Biochemist: The target is a transcriptional repressor from Actinomycetes.

Target sequence: MTAPTAGSAPAGPGRRDTRQRRLLRDQLSRQEAFVSAQQMYDDLRASGDRVGLATVYRTLQAMTEAGELDVLRSDEGEVLYRQCGPQHHHHLVCRSCGVTVEVDGPAVEKWAVKAAESHGFTEVTHVVELFGLCAECSRR

Starting nanobody: QVQLVESGGGLVQPRGSLRLSCAASGFTSGFFRMSWYRQAPGKEREMVSTILSFNGRTNYSDSVKGRFTISRDNAKNTVYLHMNSLKPEDTAVYYCNARGLRTSPWGQGTQVTVSS

Modelled complex:
Amino acid sequence: MTAPTAGSAPAGPGRRDTRQRRLLRDQLSRQEAFVSAQQMYDDLRASGDRVGLATVYRTLQAMTEAGELDVLRSDEGEVLYRQCGPQHHHHLVCRSCGVTVEVDGPAVEKWAVKAAESHGFTEVTHVVELFGLCAECSRR
Amino acid sequence: QVQLVESGGGLVQPRGSLRLSCAASGFTSGFFRMSWYRQAPGKEREMVSTILSFNGRTNYSDSVKGRFTISRDNAKNTVYLHMNSLKPEDTAVYYCNARGLRTSPWGQGTQVTVSS
């Protein structure tokens, strides 16, 4: 009657973190924008969730190490987190309203591979994020 | 330099209503999340409500759902908190906060007192 679940979960920390990750993942999907660990904690507490701030930091760090989150550092030195999209795309982020669009970058991929090969590097990865103004914010 | 200025606080009777305003002055672009927080004496500052700039999605703490409404006037760069059915436990200093990629400034706060 039931089919086996196809698909693989990314490698992550142990099973004891599953509830906390689910809680943070749900909260991150509702926010849809970059937020700090403190803001995540405040939002969770406002929803009645009893997760300590230290646990929020540790869980966000673990999710980041597992590749589940996009991470930025603000000018004031705060680390900001956002839920990654389901596919490994680059992001266009509006610096005015925060809207984020996932985009493909095949030219960037080709350039990165060529640059790495020309210097003898192997197993290369890259992170590219673009910041600008979205169409709505540009019209103002 | 961005300043957030809250206004509209005051003394109100239980079950009364009040509208708070948070006006941004100075350079006002670059904030994608606006929030109201509150802090009662001897308590931690707590999130009350948030609104996202790009899609207008709102969120509320459980303690205010159904009673408070956050809204935004993009033309005036002003965020409002409409507070209805006020209770003595809503007594607090209410703060406006903005989240951008570069900074996250706070306002100075406006006092709301709900007397019995």
């Amino acid at each position: 009657m039931t089919a086996p679940t196809a698909g693989s979960a990314p490698a992550g920390p142990g099973r004891r973190d599953t509830r906390q990750r689910r809680l943070l993942r749900d909260q991150l999907s509702r926010q849809e924008a970059f937020v700090s660990a403190q803001q995540m904690y405040d939002d969770l507490r406002a929803s009645g969730d009893r997760v300590g701030l230290a646990t929020v930091y540790r869980t966000l760090q673990a999710m980041t190490e597992a590749g589940e989150l996009d991470v930025l550092r603000s000018d004031e030195g705060e680390v900001l987190y956002r839920q990654c999209g389901p596919q490994h795309h680059h992001h266009l982020v509006c610096r005015s309203c925060g809207v984020t669009v996932e985009v493909d970058g095949p030219a960037v991929e080709k350039w990165a591979v060529k640059a790495a090969e020309s210097h003898g590097f192997t197993e290369v990865t890259h992170v590219v994020e673009l910041f600008g103004l979205c169409a709505e914010c540009s019209r103002r | 330099q961005v300043q957030l200025v809250e206004s509209g606080g005051g003394l109100v009777q239980p079950r009364g209503s009040l509208r708070l305003s948070c006006a941004a002055s100075g350079f006002t672009s670059g904030f994608f999340r606006m929030s109201w927080y509150r802090q009662a004496p001897g308590k931690e500052r707590e999130m009350v409500s948030t609104i996202l700039s790009f899609n207008g999605r709102t969120n509320y703490s459980d303690s205010v759902k159904g009673r408070f409404t956050i809204s935004r006037d993009n033309a005036k760069n002003t965020v409002y908190l409409h507070m209805n059915s006020l209770k003595p436990e809503d007594t607090a200093v209410y703060y406006c906060n903005a989240r951008g990629l570069r900074t996250s400034p706070w306002g100075q706060g406006t006092q709301v007192t709900v007397s019995s």

Structural biologist: All the structures and binding effects are computed rather than measured, so they may be mistaken.

Biochemist: Could swapping the binder's Phe32 to Ile cost it some grip?

Structural biologist: Yes, the predicted grip loosens greatly. In CDR1, Phe32 lies against the target's Ala33, Phe34, Cys97 and Gly98. With Ile, no reliable pose emerges, perhaps because a branched chain cannot span both loops as the ring does.

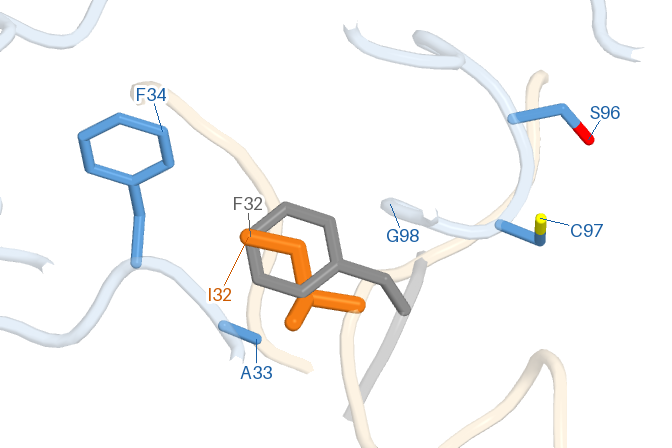
Phe32 to Ile on the parent's pose, with the old side chain gray, the new one orange, and target Ala33, Phe34, Cys97 and Gly98 blue. Each close-up shows one of several predicted models, with close polar atoms joined by dashes; only those that persist from model to model count as bonds in the text.

Biochemist: With Ser29 to Ala, Phe32 to Arg and Asn59 to Ile, is binding tighter or looser than in the parent, our best design so far?

Structural biologist: Much looser in the prediction, with no convincing pose. Ser29 and Asn59 only graze the target, so I suspect the lost ring, though the swaps are not separated.

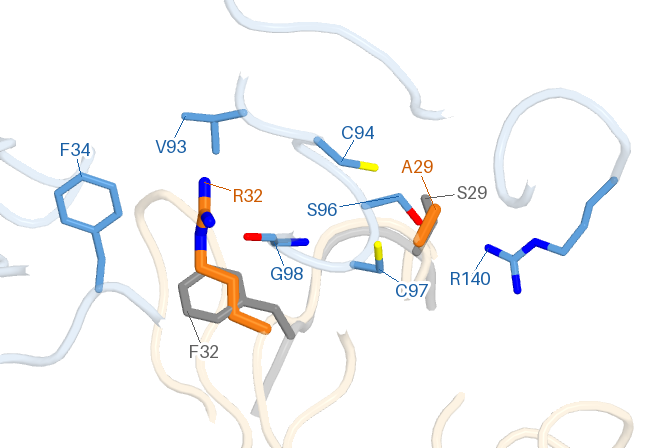
Phe32 to Arg and Ser29 to Ala on the parent's pose, near target Phe34, Ser96 and Cys97.

Biochemist: Would Ser104 to Thr be a step backward?

Structural biologist: No, it is predicted to stand still, so the parent stays. Either CDR3 residue merely brushes the target near Glu76, and a backbone hydrogen bond to target Asp75 shifts from binder Arg102 to Leu101.

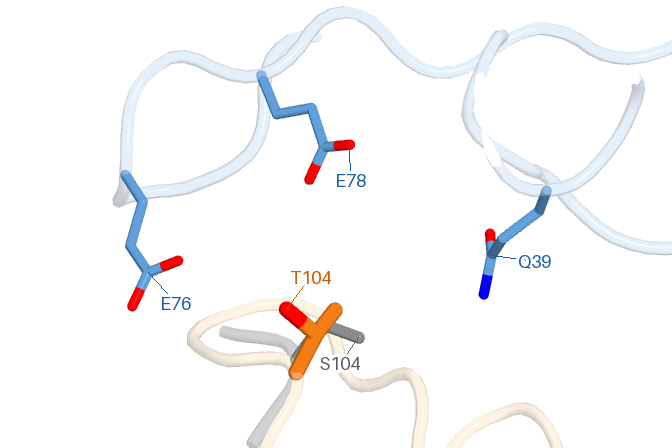
Ser104 to Thr, near target Gln39, Glu76 and Glu78.

Biochemist: I need something at least as good as the parent. Does Gly30 to Leu clear that bar?

Structural biologist: No, predicted binding falls far short. This CDR1 glycine bonds backbone to backbone with target Ser96, and the variant cannot be placed reliably. Leucine may crowd the loop or restrict its shape.

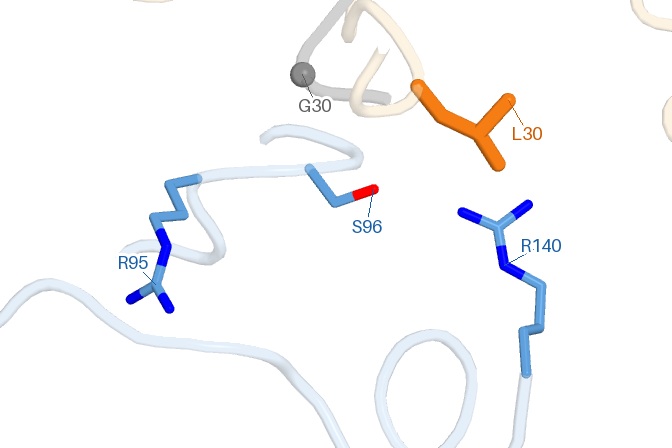
Gly30 to Leu on the parent's pose, near target Arg95, Ser96 and Arg140.

Biochemist: Could Phe32 to Val, Ser53 to Leu and Arg102 to Lys weaken the hold?

Structural biologist: Yes, the modelled hold weakens sharply, leaving no trustworthy pose. Besides losing the ring, this round alters CDR2's Ser53, which rests on target Cys97, and CDR3's Arg102, which forms a salt bridge with target Asp75. Any of them could be responsible.

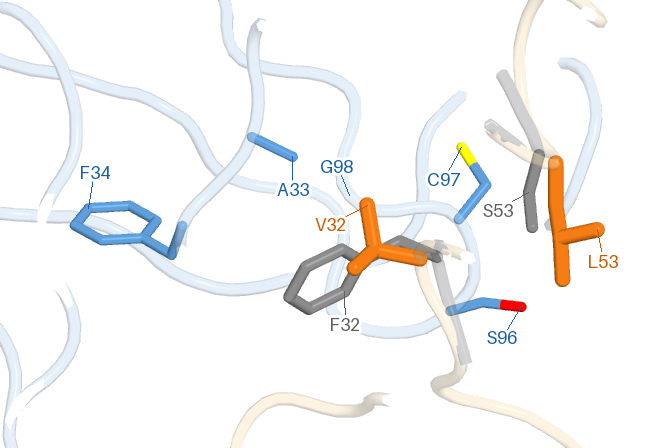
Phe32 to Val and Ser53 to Leu on the parent's pose, near target Phe34 and Cys97.

Biochemist: Do Ser29 to Asn, Leu52 to Val and Thr103 to Ile tighten or loosen binding?

Structural biologist: They are predicted to tighten it, and all three enter the new parent. Asn29 gains a backbone hydrogen bond to target Ser96, Val52 nestles against target Gln31 and Ala33, which leucine only skims, and Ile103 keeps the contact with target Glu76. Binder Arg33 also gains a bond to target Gln31. The smaller valine may let CDR2 settle closer, but no single swap can take the credit.

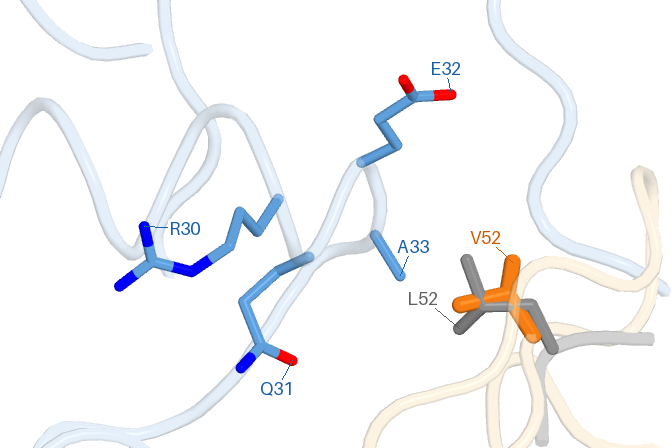
Leu52 to Val, near target Gln31, Glu32 and Ala33.

Biochemist: Would Arg33 to Lys set the binder back?

Structural biologist: Yes, predicted binding worsens greatly, with no dependable pose. In CDR1, Arg33 bonds to target Gln31, leans on Val35 and pairs with Asp43. Lysine keeps the charge but presumably lacks the reach and forked tip to serve all these partners.

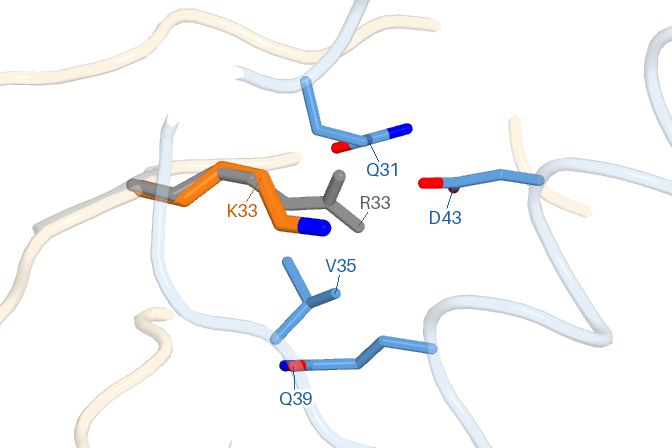
Arg33 to Lys on the parent's pose, near target Gln31, Val35 and Asp43.

Biochemist: Does Gly30 to Pro at least match the parent?

Structural biologist: No, it is predicted to fall short. Proline presses on target Ser96, which glycine now only grazes, so the contacts do not explain the loss. As with leucine, the loop may miss glycine's flexibility.

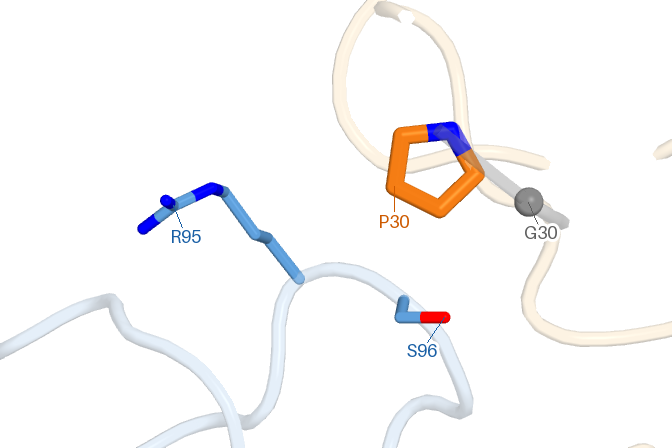
Gly30 to Pro, near target Arg95 and Ser96.

Biochemist: Could Thr50 to Arg, Phe54 to Thr and Leu101 to Pro cost some grip?

Structural biologist: Yes, a great deal in the prediction, and no credible pose remains. In CDR2, Phe54 covers target Glu32 and Cys97 through Val99, while CDR3's Leu101 meets target Arg95 and Phe131. Losing that packing could hurt, as could a bulky arginine at position 50, near target Asp43.

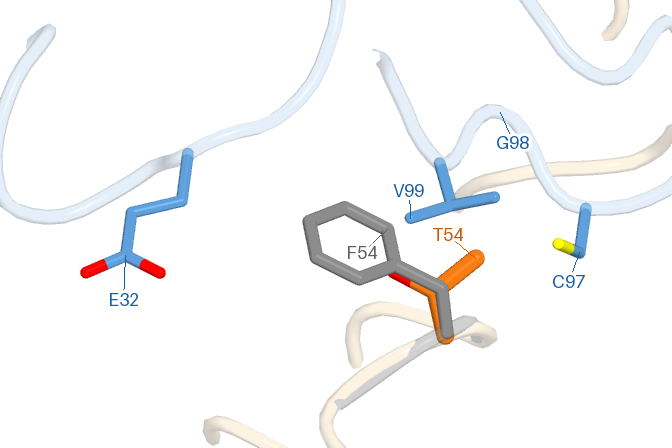
Phe54 to Thr on the parent's pose, near target Glu32, Cys97, Gly98 and Val99.

Biochemist: Does Arg99 to Gln bind more tightly or more loosely?

Structural biologist: More tightly, as modelled, and it becomes the parent. This CDR3 position gives up a salt bridge with target Glu78, but keeps touching Leu80 and now hydrogen-bonds to Gln39. Binder Arg102 and Ser104 gain backbone bonds to target Glu76, suggesting that the shorter, neutral side chain seats the loop better.

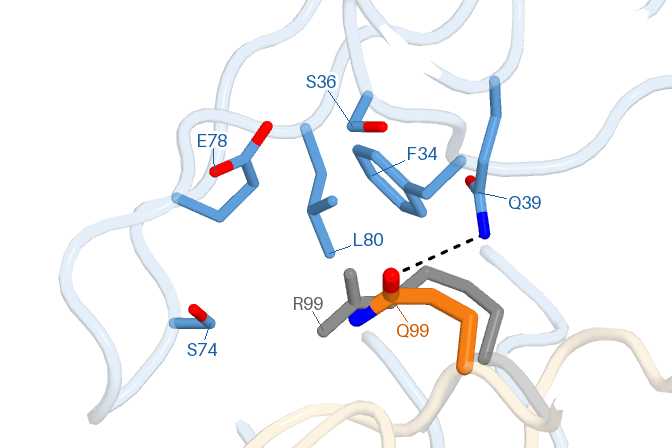
Arg99 to Gln, near target Gln39, Glu78 and Leu80.

Biochemist: Would Ile103 to Pro be a step backward?

Structural biologist: Yes, computed binding worsens. Packing against target Glu76 fades, and binder Arg102 loses its backbone bonds to target Asp75 and Glu76, although binder Leu101 picks up the one to Asp75. Proline's rigid ring probably bends CDR3 out of line.

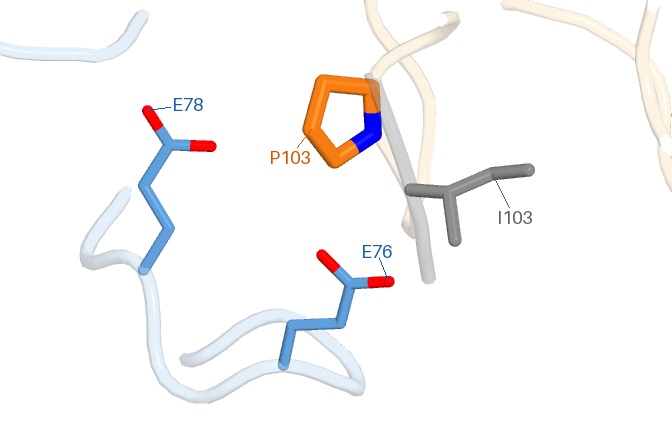
Ile103 to Pro, near target Glu76 and Glu78.

Biochemist: Does Asn55 to Arg meet the parent's standard?

Structural biologist: No, the prediction puts it far below. Asn55 bonds to the backbone of target Gln31, whereas arginine just brushes Glu32. Binder Thr50 and Arg57 also lose their bonds to Gln31, so the long side chain seems to disrupt CDR2's polar network.

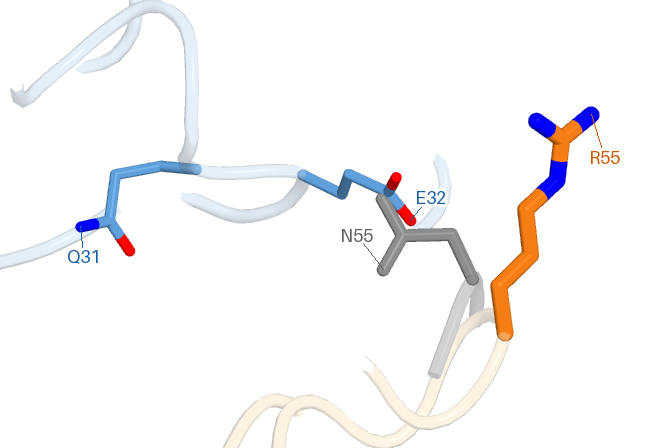
Asn55 to Arg, near target Gln31 and Glu32.

Biochemist: Could Gln99 to Glu loosen the grip?

Structural biologist: Yes, it is expected to loosen. Glutamate keeps the contacts with target Gln39 and Leu80, but binder Arg102 loses its backbone bonds to target Asp75 and Glu76. A negative charge may sit poorly beside that acidic loop.

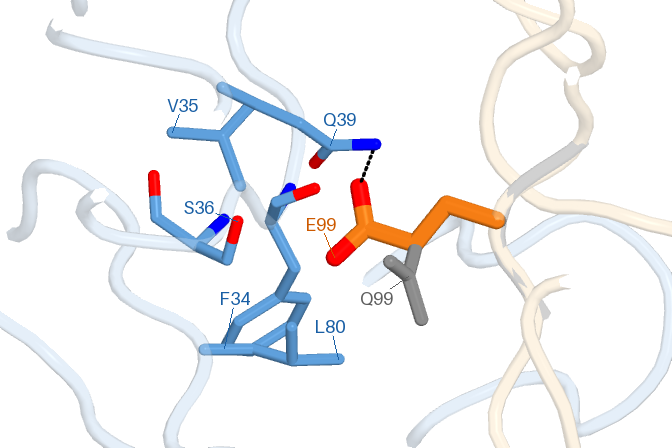
Gln99 to Glu, near target Gln39 and Leu80.

Biochemist: Is Phe31 to Trp tighter or looser than the parent?

Structural biologist: Neither: predicted binding is about equal, and Phe31 stays. This CDR1 residue holds target Ser96 through its backbone, and the larger ring preserves that bond.

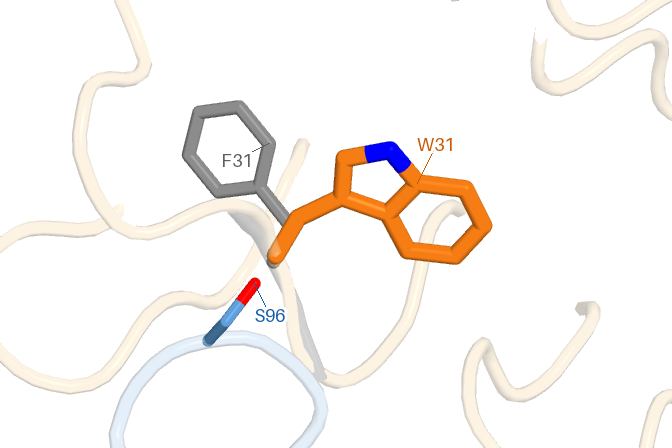
Phe31 to Trp, near target Ser96.

Biochemist: Would Phe31 to Ser lose ground?

Structural biologist: Yes, modelled binding worsens. The bond to target Ser96 survives, but binder Arg57 and Arg102 lose backbone bonds to the target. The ring may support the binder's own loop structure.

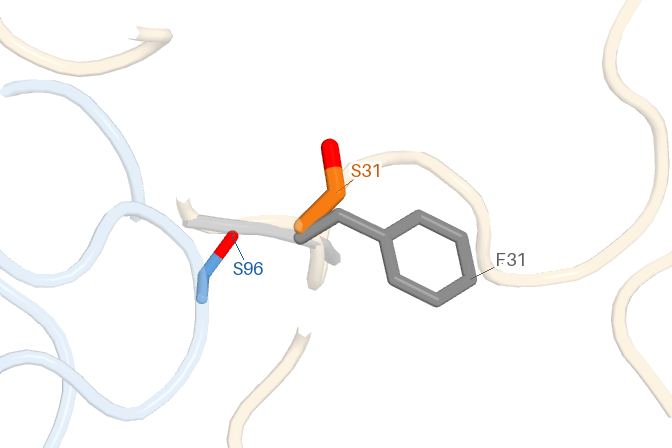
Phe31 to Ser, near target Ser96.

Biochemist: Do Asn29 to Thr, Phe31 to Leu and Thr50 to Ile together clear the parent's bar?

Structural biologist: No, they miss it widely in the prediction. Position 29 makes little contact either way, but Leu31 loses the backbone bond to target Ser96. Ile50 lacks the hydroxyl that bonds to target Gln31, and binder Asn55 and Arg57 release Gln31 too. The blame cannot be assigned to one swap.

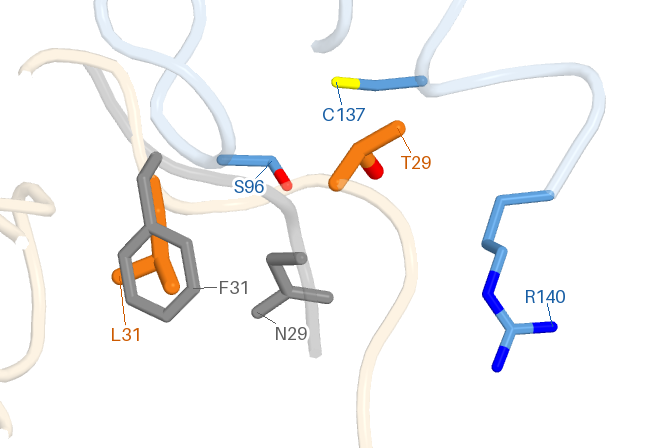
Asn29 to Thr and Phe31 to Leu, with the parent laid onto the new pose, near target Ser96, Cys137 and Arg140.

Biochemist: Could Phe31 to Lys weaken the hold?

Structural biologist: Yes, the predicted hold is much weaker. The bond to target Ser96 persists, yet binder Thr50 and Asn55 lose theirs to target Gln31. That again suggests an indirect, structural role for an aromatic ring here.

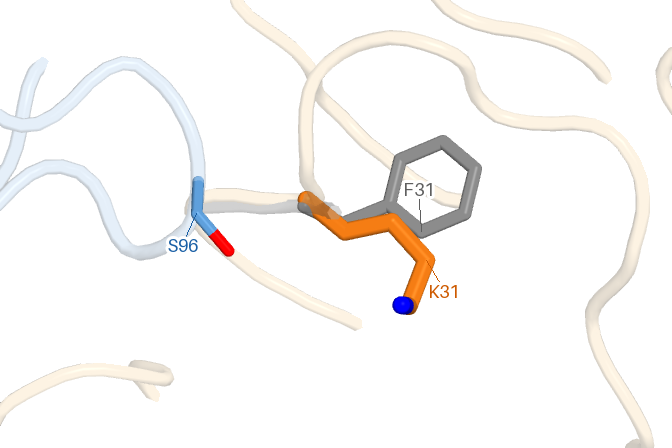
Phe31 to Lys, near target Ser96.

Biochemist: Does Arg33 to Leu make binding tighter or looser?

Structural biologist: Far looser, as computed, with no reliable pose. Leucine might still touch target Val35, but it can neither pair with Asp43 nor bond to Gln31 through its side chain. Taken with lysine, this suggests that both charge and shape matter.

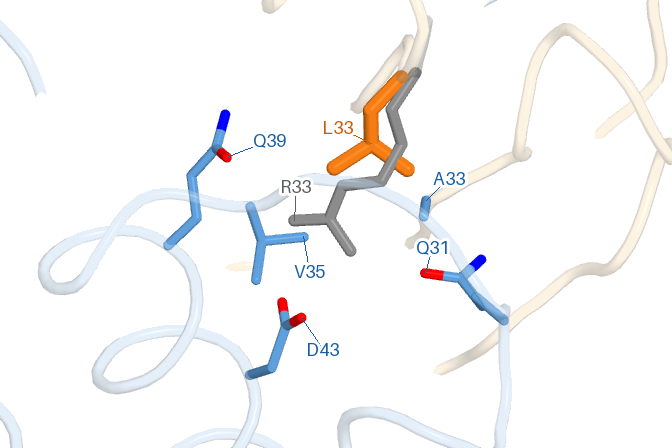
Arg33 to Leu on the parent's pose, near target Gln31, Val35 and Asp43.

Biochemist: Which design comes out best overall?

Structural biologist: The one carrying Ser29 to Asn, Leu52 to Val, Arg99 to Gln and Thr103 to Ile. It is predicted to bind far better than the start, with moderate confidence in its interface.

Final sequence: QVQLVESGGGLVQPRGSLRLSCAASGFTNGFFRMSWYRQAPGKEREMVSTIVSFNGRTNYSDSVKGRFTISRDNAKNTVYLHMNSLKPEDTAVYYCNAQGLRISPWGQGTQVTVSS

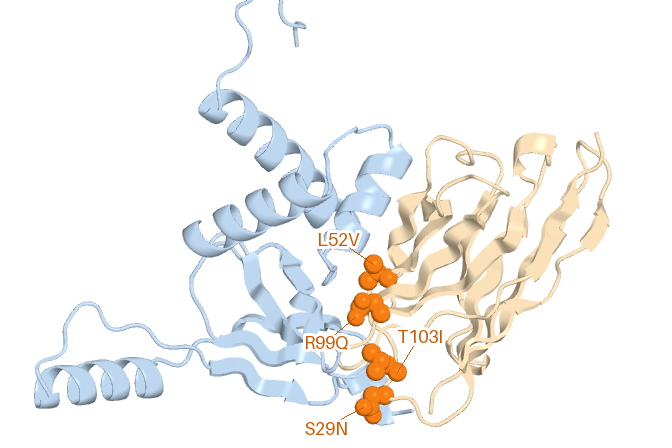
The final complex, with the target pale blue, the binder pale orange, and side chains that differ from the start as orange spheres.

Biochemist: What does this target want from a binder?

Structural biologist: In CDR1, the predictions favor a flexible Gly30, an aromatic residue at 31, Phe32 against target Phe34 and the Arg95 to Gly98 stretch, and Arg33 linking target Gln31 and Asp43.

In CDR2, they favor small polar side chains, Thr50 and Asn55, around target Gln31, with compact Val52 and aromatic Phe54 packing alongside, although only position 55 is tested alone. In CDR3, they favor neutral Gln99 facing target Gln39 and a backbone able to bond with target Asp75 and Glu76. Framework Tyr37, Glu44 and Met47 meet the target helix from Asp42 to Ala46, but their preferences are untested.

The predictions argue against proline at binder positions 30 or 103, bulk at 30 or 55, charge at 99, losing the rings at 31 or 32, and replacing Arg33, even with lysine.